The target is a lipocalin/cytosolic fatty-acid binding domain-containing protein from Theria.

Target sequence: MADTFMGIWKLVDSKNFDDCMKSIGVGFATRQVANMTKPTTVIEVNGDTITIKTQSTFKSAEISFKLGLKFDETTADDRKVKSIVTLDGSKLVHVQKWNGQETTLVRELVDGKLILTLTHGSAVCTCIYEKEA

Starting minibinder sequence: GRRYRQGDYIIEAEISGNRIRAKIIDKNGNSITVVYDFPKDFDMDDYVPLVKRIARKVMKEDGLSSEKDYYAVAALFLKVVDYIDEYVKENQ

All structures here were computed, and the effect of each change was inferred from those predictions rather than measured.

## Design 1: Q6→I

In silico, the Q6→I variant's affinity declined relative to the starting design, which remained the parent, the best design so far. Q6, on the binder's first strand, had rested against the target's F58. Isoleucine might seem a natural partner for an aromatic ring, but the variant could not be placed reliably on the target, so its contacts offered no explanation.

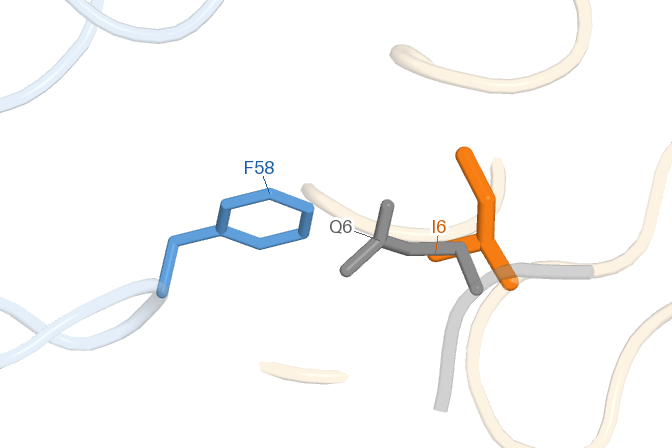
Q6→I beside target F58, with the old side chain in gray, the new one in orange and the target in blue. Dashes in these pictures mark polar contacts in a single prediction; some don't hold up in repeat predictions, and the text doesn't count them.

## Design 2: K52→G

My read on the prediction for K52→G was a probable large loss in affinity. K52, on the binder's first helix, had lain against target M36, and with glycine there no dependable binding arrangement emerged. Glycine removes the hydrocarbon stretch that lysine can offer a methionine and tends to loosen helices, so either effect could have contributed.

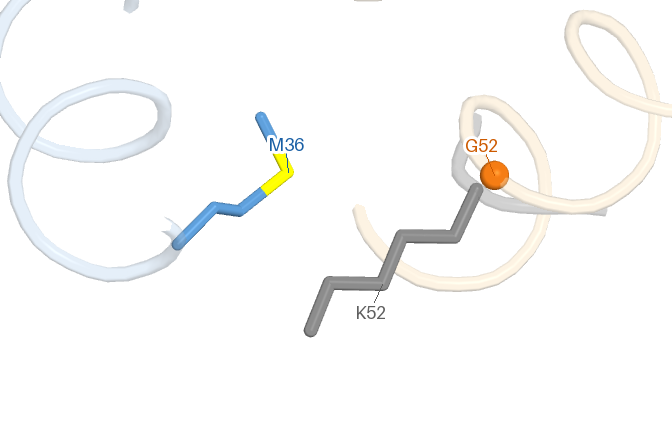
K52→G next to the target's M36.

## Design 3: Y71→E

The Y71→E variant was expected to bind far more weakly than the parent. From the binder's second helix, Y71 had touched target M36, T37, T57 and F58 and hydrogen-bonded to the M36 backbone. The glutamate complex was too uncertain to interpret, but a negative charge was plausibly a poor match for this uncharged, partly greasy patch.

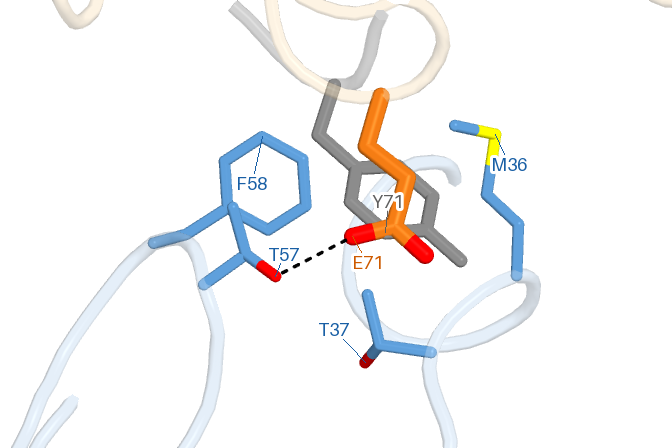
Y71→E with target residues M36, T37, T57 and F58.

## Design 4: D82→E

With D82→E, computed affinity improved over the parent. D82, on the second helix, had only grazed target F28. E82 settled against target F28 and A29 and formed hydrogen bonds to the backbone of both.

These residues begin a target helix, where exposed backbone NH groups welcome a carboxylate. Glutamate's extra methylene probably brought the same charge within reach of them. This design became the parent.

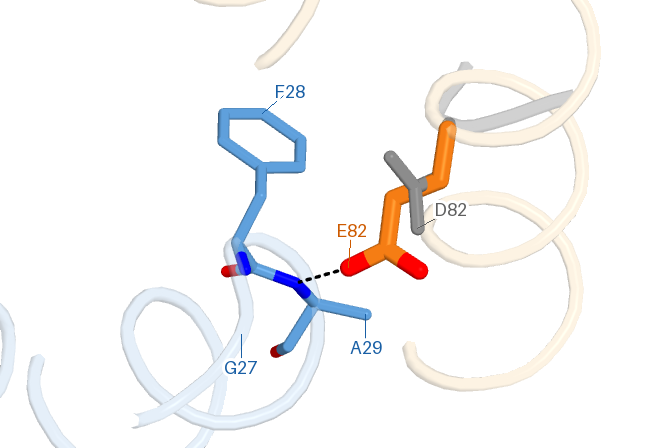
D82→E alongside target G27, F28 and A29.

## Design 5: E67→D/V81→W

I read the modelled result for E67→D/V81→W as a likely steep drop in affinity. In the parent's second helix, E67 had just brushed target T57, while V81 sat against target F28. The variant gave no trustworthy complex. Tryptophan may have been too bulky for the space beside F28, but the two changes came together, so neither could be blamed alone.

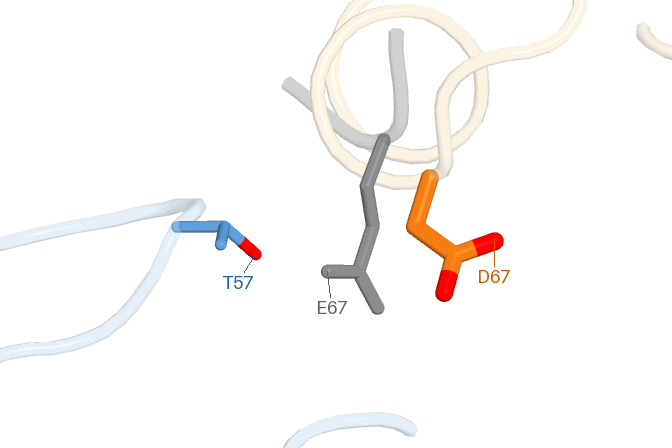
The E67→D change near target T57.

## Design 6: A75→Y

The A75→Y variant was predicted to bind much more strongly than the parent. A75, midway along the second helix, had reached only target F58. Tyrosine kept that contact and extended to target A29, T30 and V33, probably filling space that a methyl group had left empty between the target's helix and its F58 loop.

Elsewhere, binder Y71 gained target V33, while binder Q6 lost its packing against F58 and E82 its packing against A29. Y75 was carried forward with E82.

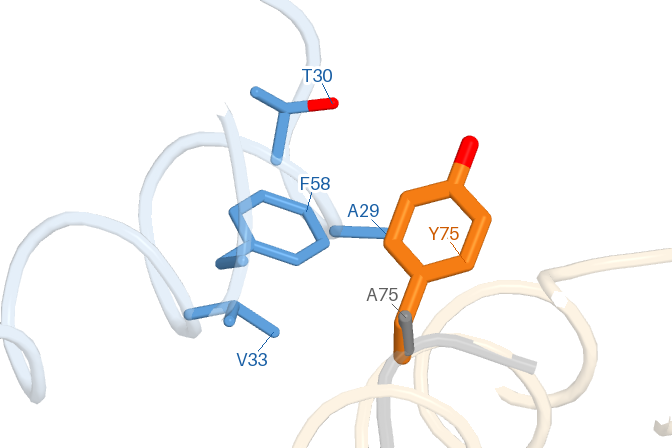
A75→Y among target residues A29, T30, V33 and F58.

## Design 7: V48→M/L78→V

In silico, affinity fell far below the parent's with V48→M/L78→V. V48, on the first helix, had touched target F28 and Q32, but methionine kept only Q32. On the second helix, V78 still met the same target residues as leucine: F28, A29 and Q32.

Binder V81 also lost contact with F28, and E82 lost its hydrogen bond to that residue's backbone. The pair seemed to have disturbed the fit around F28, though the share due to each change was unclear.

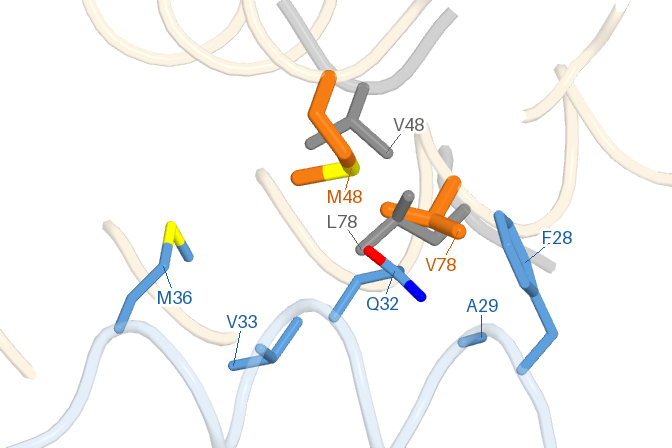
V48→M/L78→V with target F28, A29, Q32, V33 and M36.

## Design 8: Y71→F

My reading of Y71→F was that it probably made no real difference to predicted affinity. Phenylalanine preserved the ring's contacts with target V33, M36, T37, T57 and F58 but, lacking the hydroxyl, gave up the hydrogen bond to the M36 backbone. That bond apparently added little, perhaps because it merely replaced one to water. The parent kept Y71.

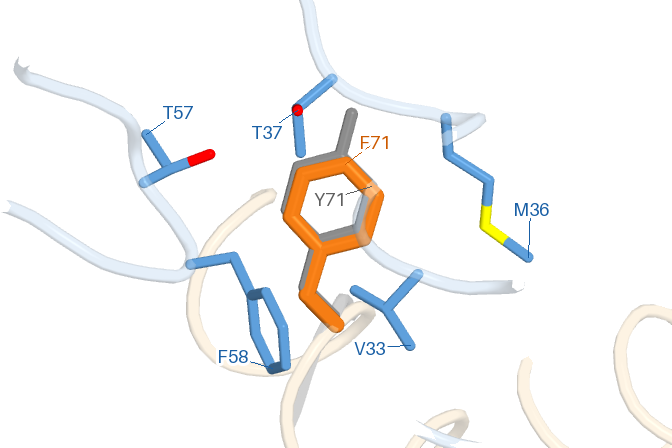
Y71→F against target V33, M36, T37, T57 and F58.

## Design 9: L78→M

The L78→M variant was expected to show binding on par with the parent. Methionine met target F28, A29 and Q32, just as leucine had. The two side chains are nonpolar and similar in volume, which likely made them interchangeable here, and the change was not kept.

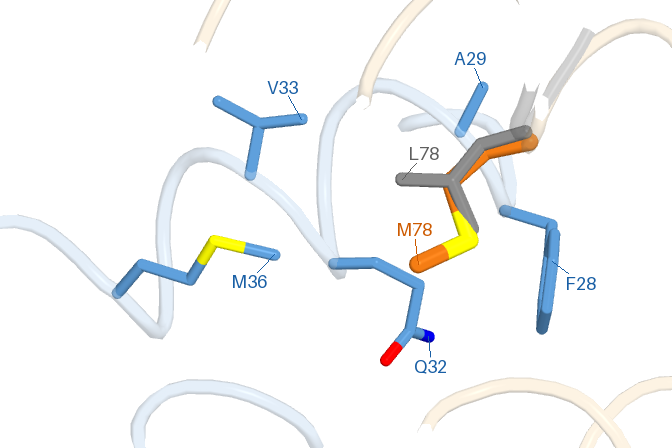
L78→M facing target F28, A29, Q32, V33 and M36.

## Design 10: Y71→S

The computed affinity of Y71→S was level with the parent's, so the parent stayed. Serine retained contact with target F58 and made a hydrogen bond to T57, but lost tyrosine's contacts with V33, M36 and T37. Meanwhile, the binder's neighbouring Y70 picked up target M36.

Those new interactions may have offset the missing ring. The contrast with Y71→E could reflect serine's lack of charge, the support of Y75 in this parent, or both.

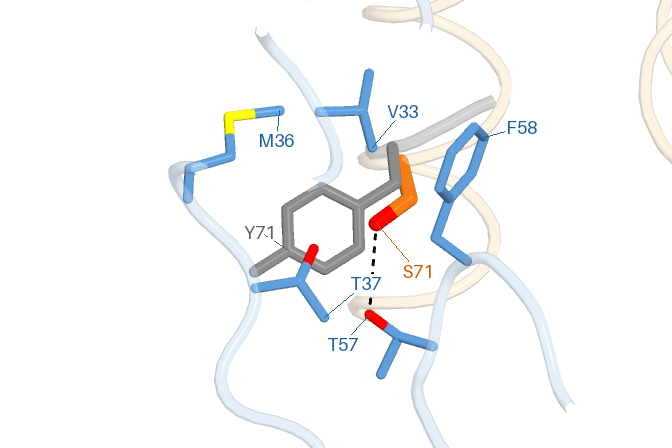
Y71→S with target V33, M36, T37, T57 and F58.

## Design 11: Y71→S/Y75→M

I took the prediction for Y71→S/Y75→M as a probable loss in affinity. S71 again traded tyrosine's broad contacts for a hydrogen bond to target T57 and contact with F58. M75 touched the same target residues as Y75 (A29, T30, V33 and F58), and binder E82 regained its packing against A29.

Since Y71→S alone had been tolerated, the loss pointed to Y75→M, at least alongside serine. The list of partners did not explain it, but a rigid ring may fill this space better than a flexible chain.

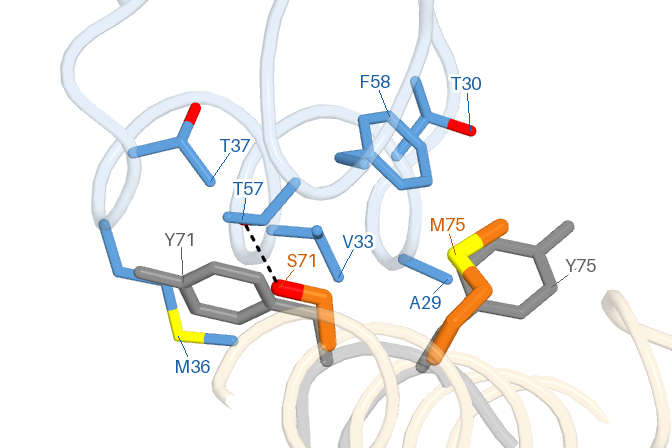
Y71→S/Y75→M amid target residues including A29, V33, M36, T57 and F58.

## Design 12: L78→W

The L78→W variant was predicted to bind about as well as the parent. Tryptophan held leucine's contacts with target F28, A29 and Q32 and added V33 and M36. Binder Q6 also met target F58, and binder Y70 met M36.

The wider footprint brought no clear benefit, and the contacts did not show why. Fitting in such a large ring may have cost as much as it gained. The parent kept L78.

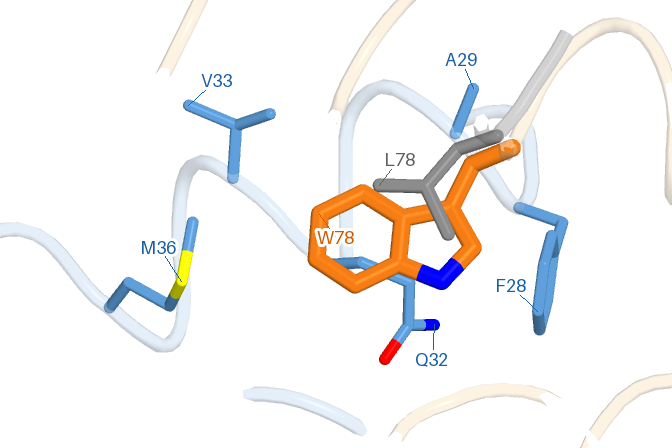
L78→W beside target F28, A29, Q32, V33 and M36.

## Design 13: Y71→I/L78→F

In silico, Y71→I/L78→F raised affinity above the parent's. I71 kept contact with target V33, M36, T37, T57 and F58, without the backbone hydrogen bond. F78 added target V33 and M36 to leucine's F28, A29 and Q32. Nearby, binder Y70 gained target M36 and E82 packed against A29, while Y75 let go of T30.

Phenylalanine may have offered tryptophan's reach with less bulk, and isoleucine a compact nonpolar neighbour. Neither was tested alone, so the credit belonged to the pair, and both entered the parent.

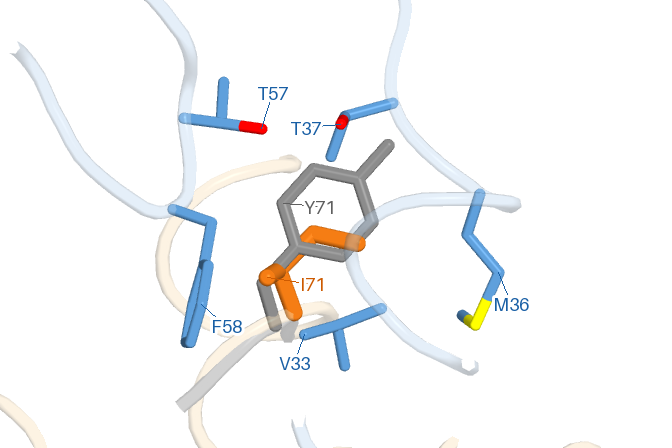
The Y71→I change with target V33, M36, T37, T57 and F58.

## Design 14: E67→D

My read on E67→D was probably no real shift in modelled affinity. In this parent E67 lay against target T57, which the shorter aspartate only skimmed. The contact therefore seemed to matter little, and E67 stayed. This also made V81→W the likelier cause of the loss in design 5, although that design had a different parent.

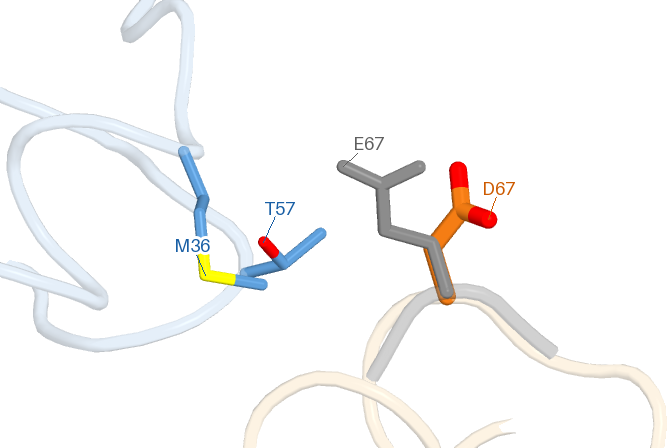
E67→D near target M36 and T57.

## Design 15: Q6→I/Y75→A

The Q6→I/Y75→A variant was expected to bind more weakly than the parent. Binder Q6 touched target F58 in this parent, and I6 did too. Y75 had spanned target A29, V33 and F58, whereas alanine scarcely reached V33. Binder I71 also lost target V33 and M36, and E67 lost T57, though binder A74 gained M36.

Removing the ring was a plausible cause, but Q6→I had been unfavorable by itself in design 1 and may have contributed.

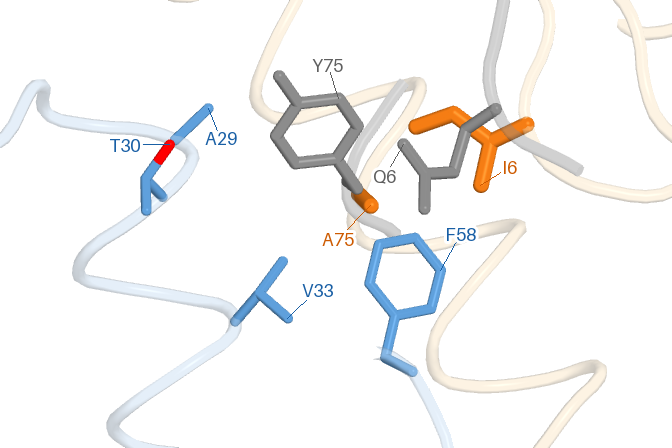
Q6→I/Y75→A with target A29, T30, V33 and F58.

## Design 16: Y36→R

Computed affinity for Y36→R was on par with the parent's. The binder's Y36, on its fourth strand, made no consistent contact with the target, and neither did arginine. Its place outside the interface probably explained why even a new charge had little effect. The change was not carried forward.

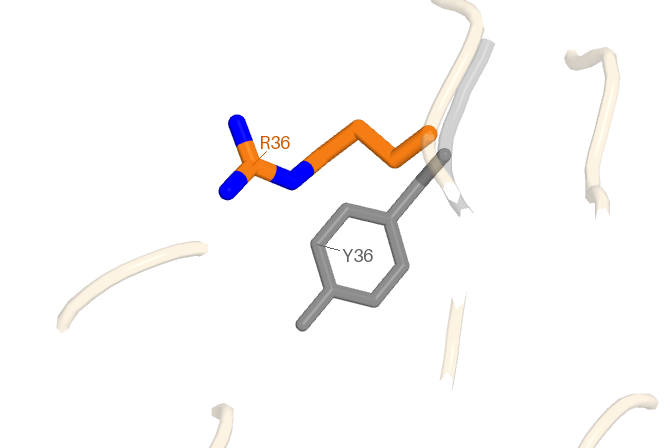
Y36→R on the binder, with no target residue close enough to be drawn.

## What the predictions favor

The best design overall was design 13, which carried Y71→I/A75→Y/L78→F/D82→E and was predicted to bind far more strongly than the start.

Final sequence: GRRYRQGDYIIEAEISGNRIRAKIIDKNGNSITVVYDFPKDFDMDDYVPLVKRIARKVMKEDGLSSEKDYIAVAYLFFKVVEYIDEYVKENQ

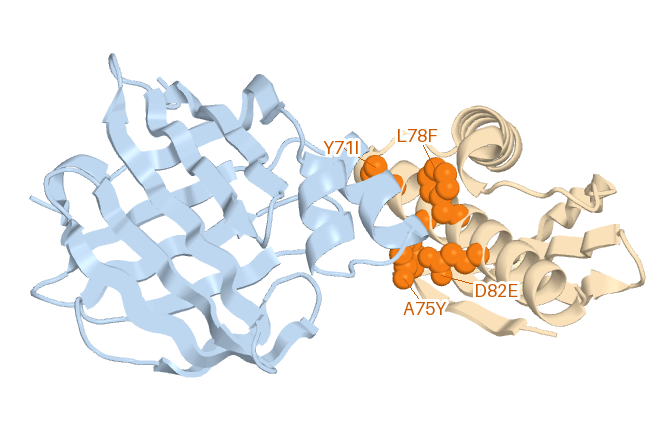
The whole final complex, with the target in pale blue, the binder in pale orange and side chains that differ from the start as orange spheres.

The predictions favor a binder that lays a largely nonpolar face across the target's helical F28, A29, Q32, V33 and M36 and the nearby loop residue F58. The binder's second helix carries most of that interface. The clearest preferences are tyrosine at 75, bridging the target's helix and F58, and glutamate at 82, long enough to hydrogen-bond to the backbone of F28 and A29.

Binder positions 71 and 78 allow more variety. With Y75 present, tyrosine, phenylalanine and serine fared alike at 71, as did leucine, methionine and tryptophan at 78, but I71 paired with F78 ranked best. Around them, binder M44, V48 and V81 enclose target F28, while binder K52 and Y70 cover M36. Binder positions 67 and 36 tolerated the single changes tried.

The predictions argue against glycine at binder position 52, glutamate at 71 and isoleucine at 6, each judged in the starting design. They also disfavored both pairs that gave up Y75, and the pairs V48→M/L78→V and E67→D/V81→W, which altered the binder's side chains around target F28.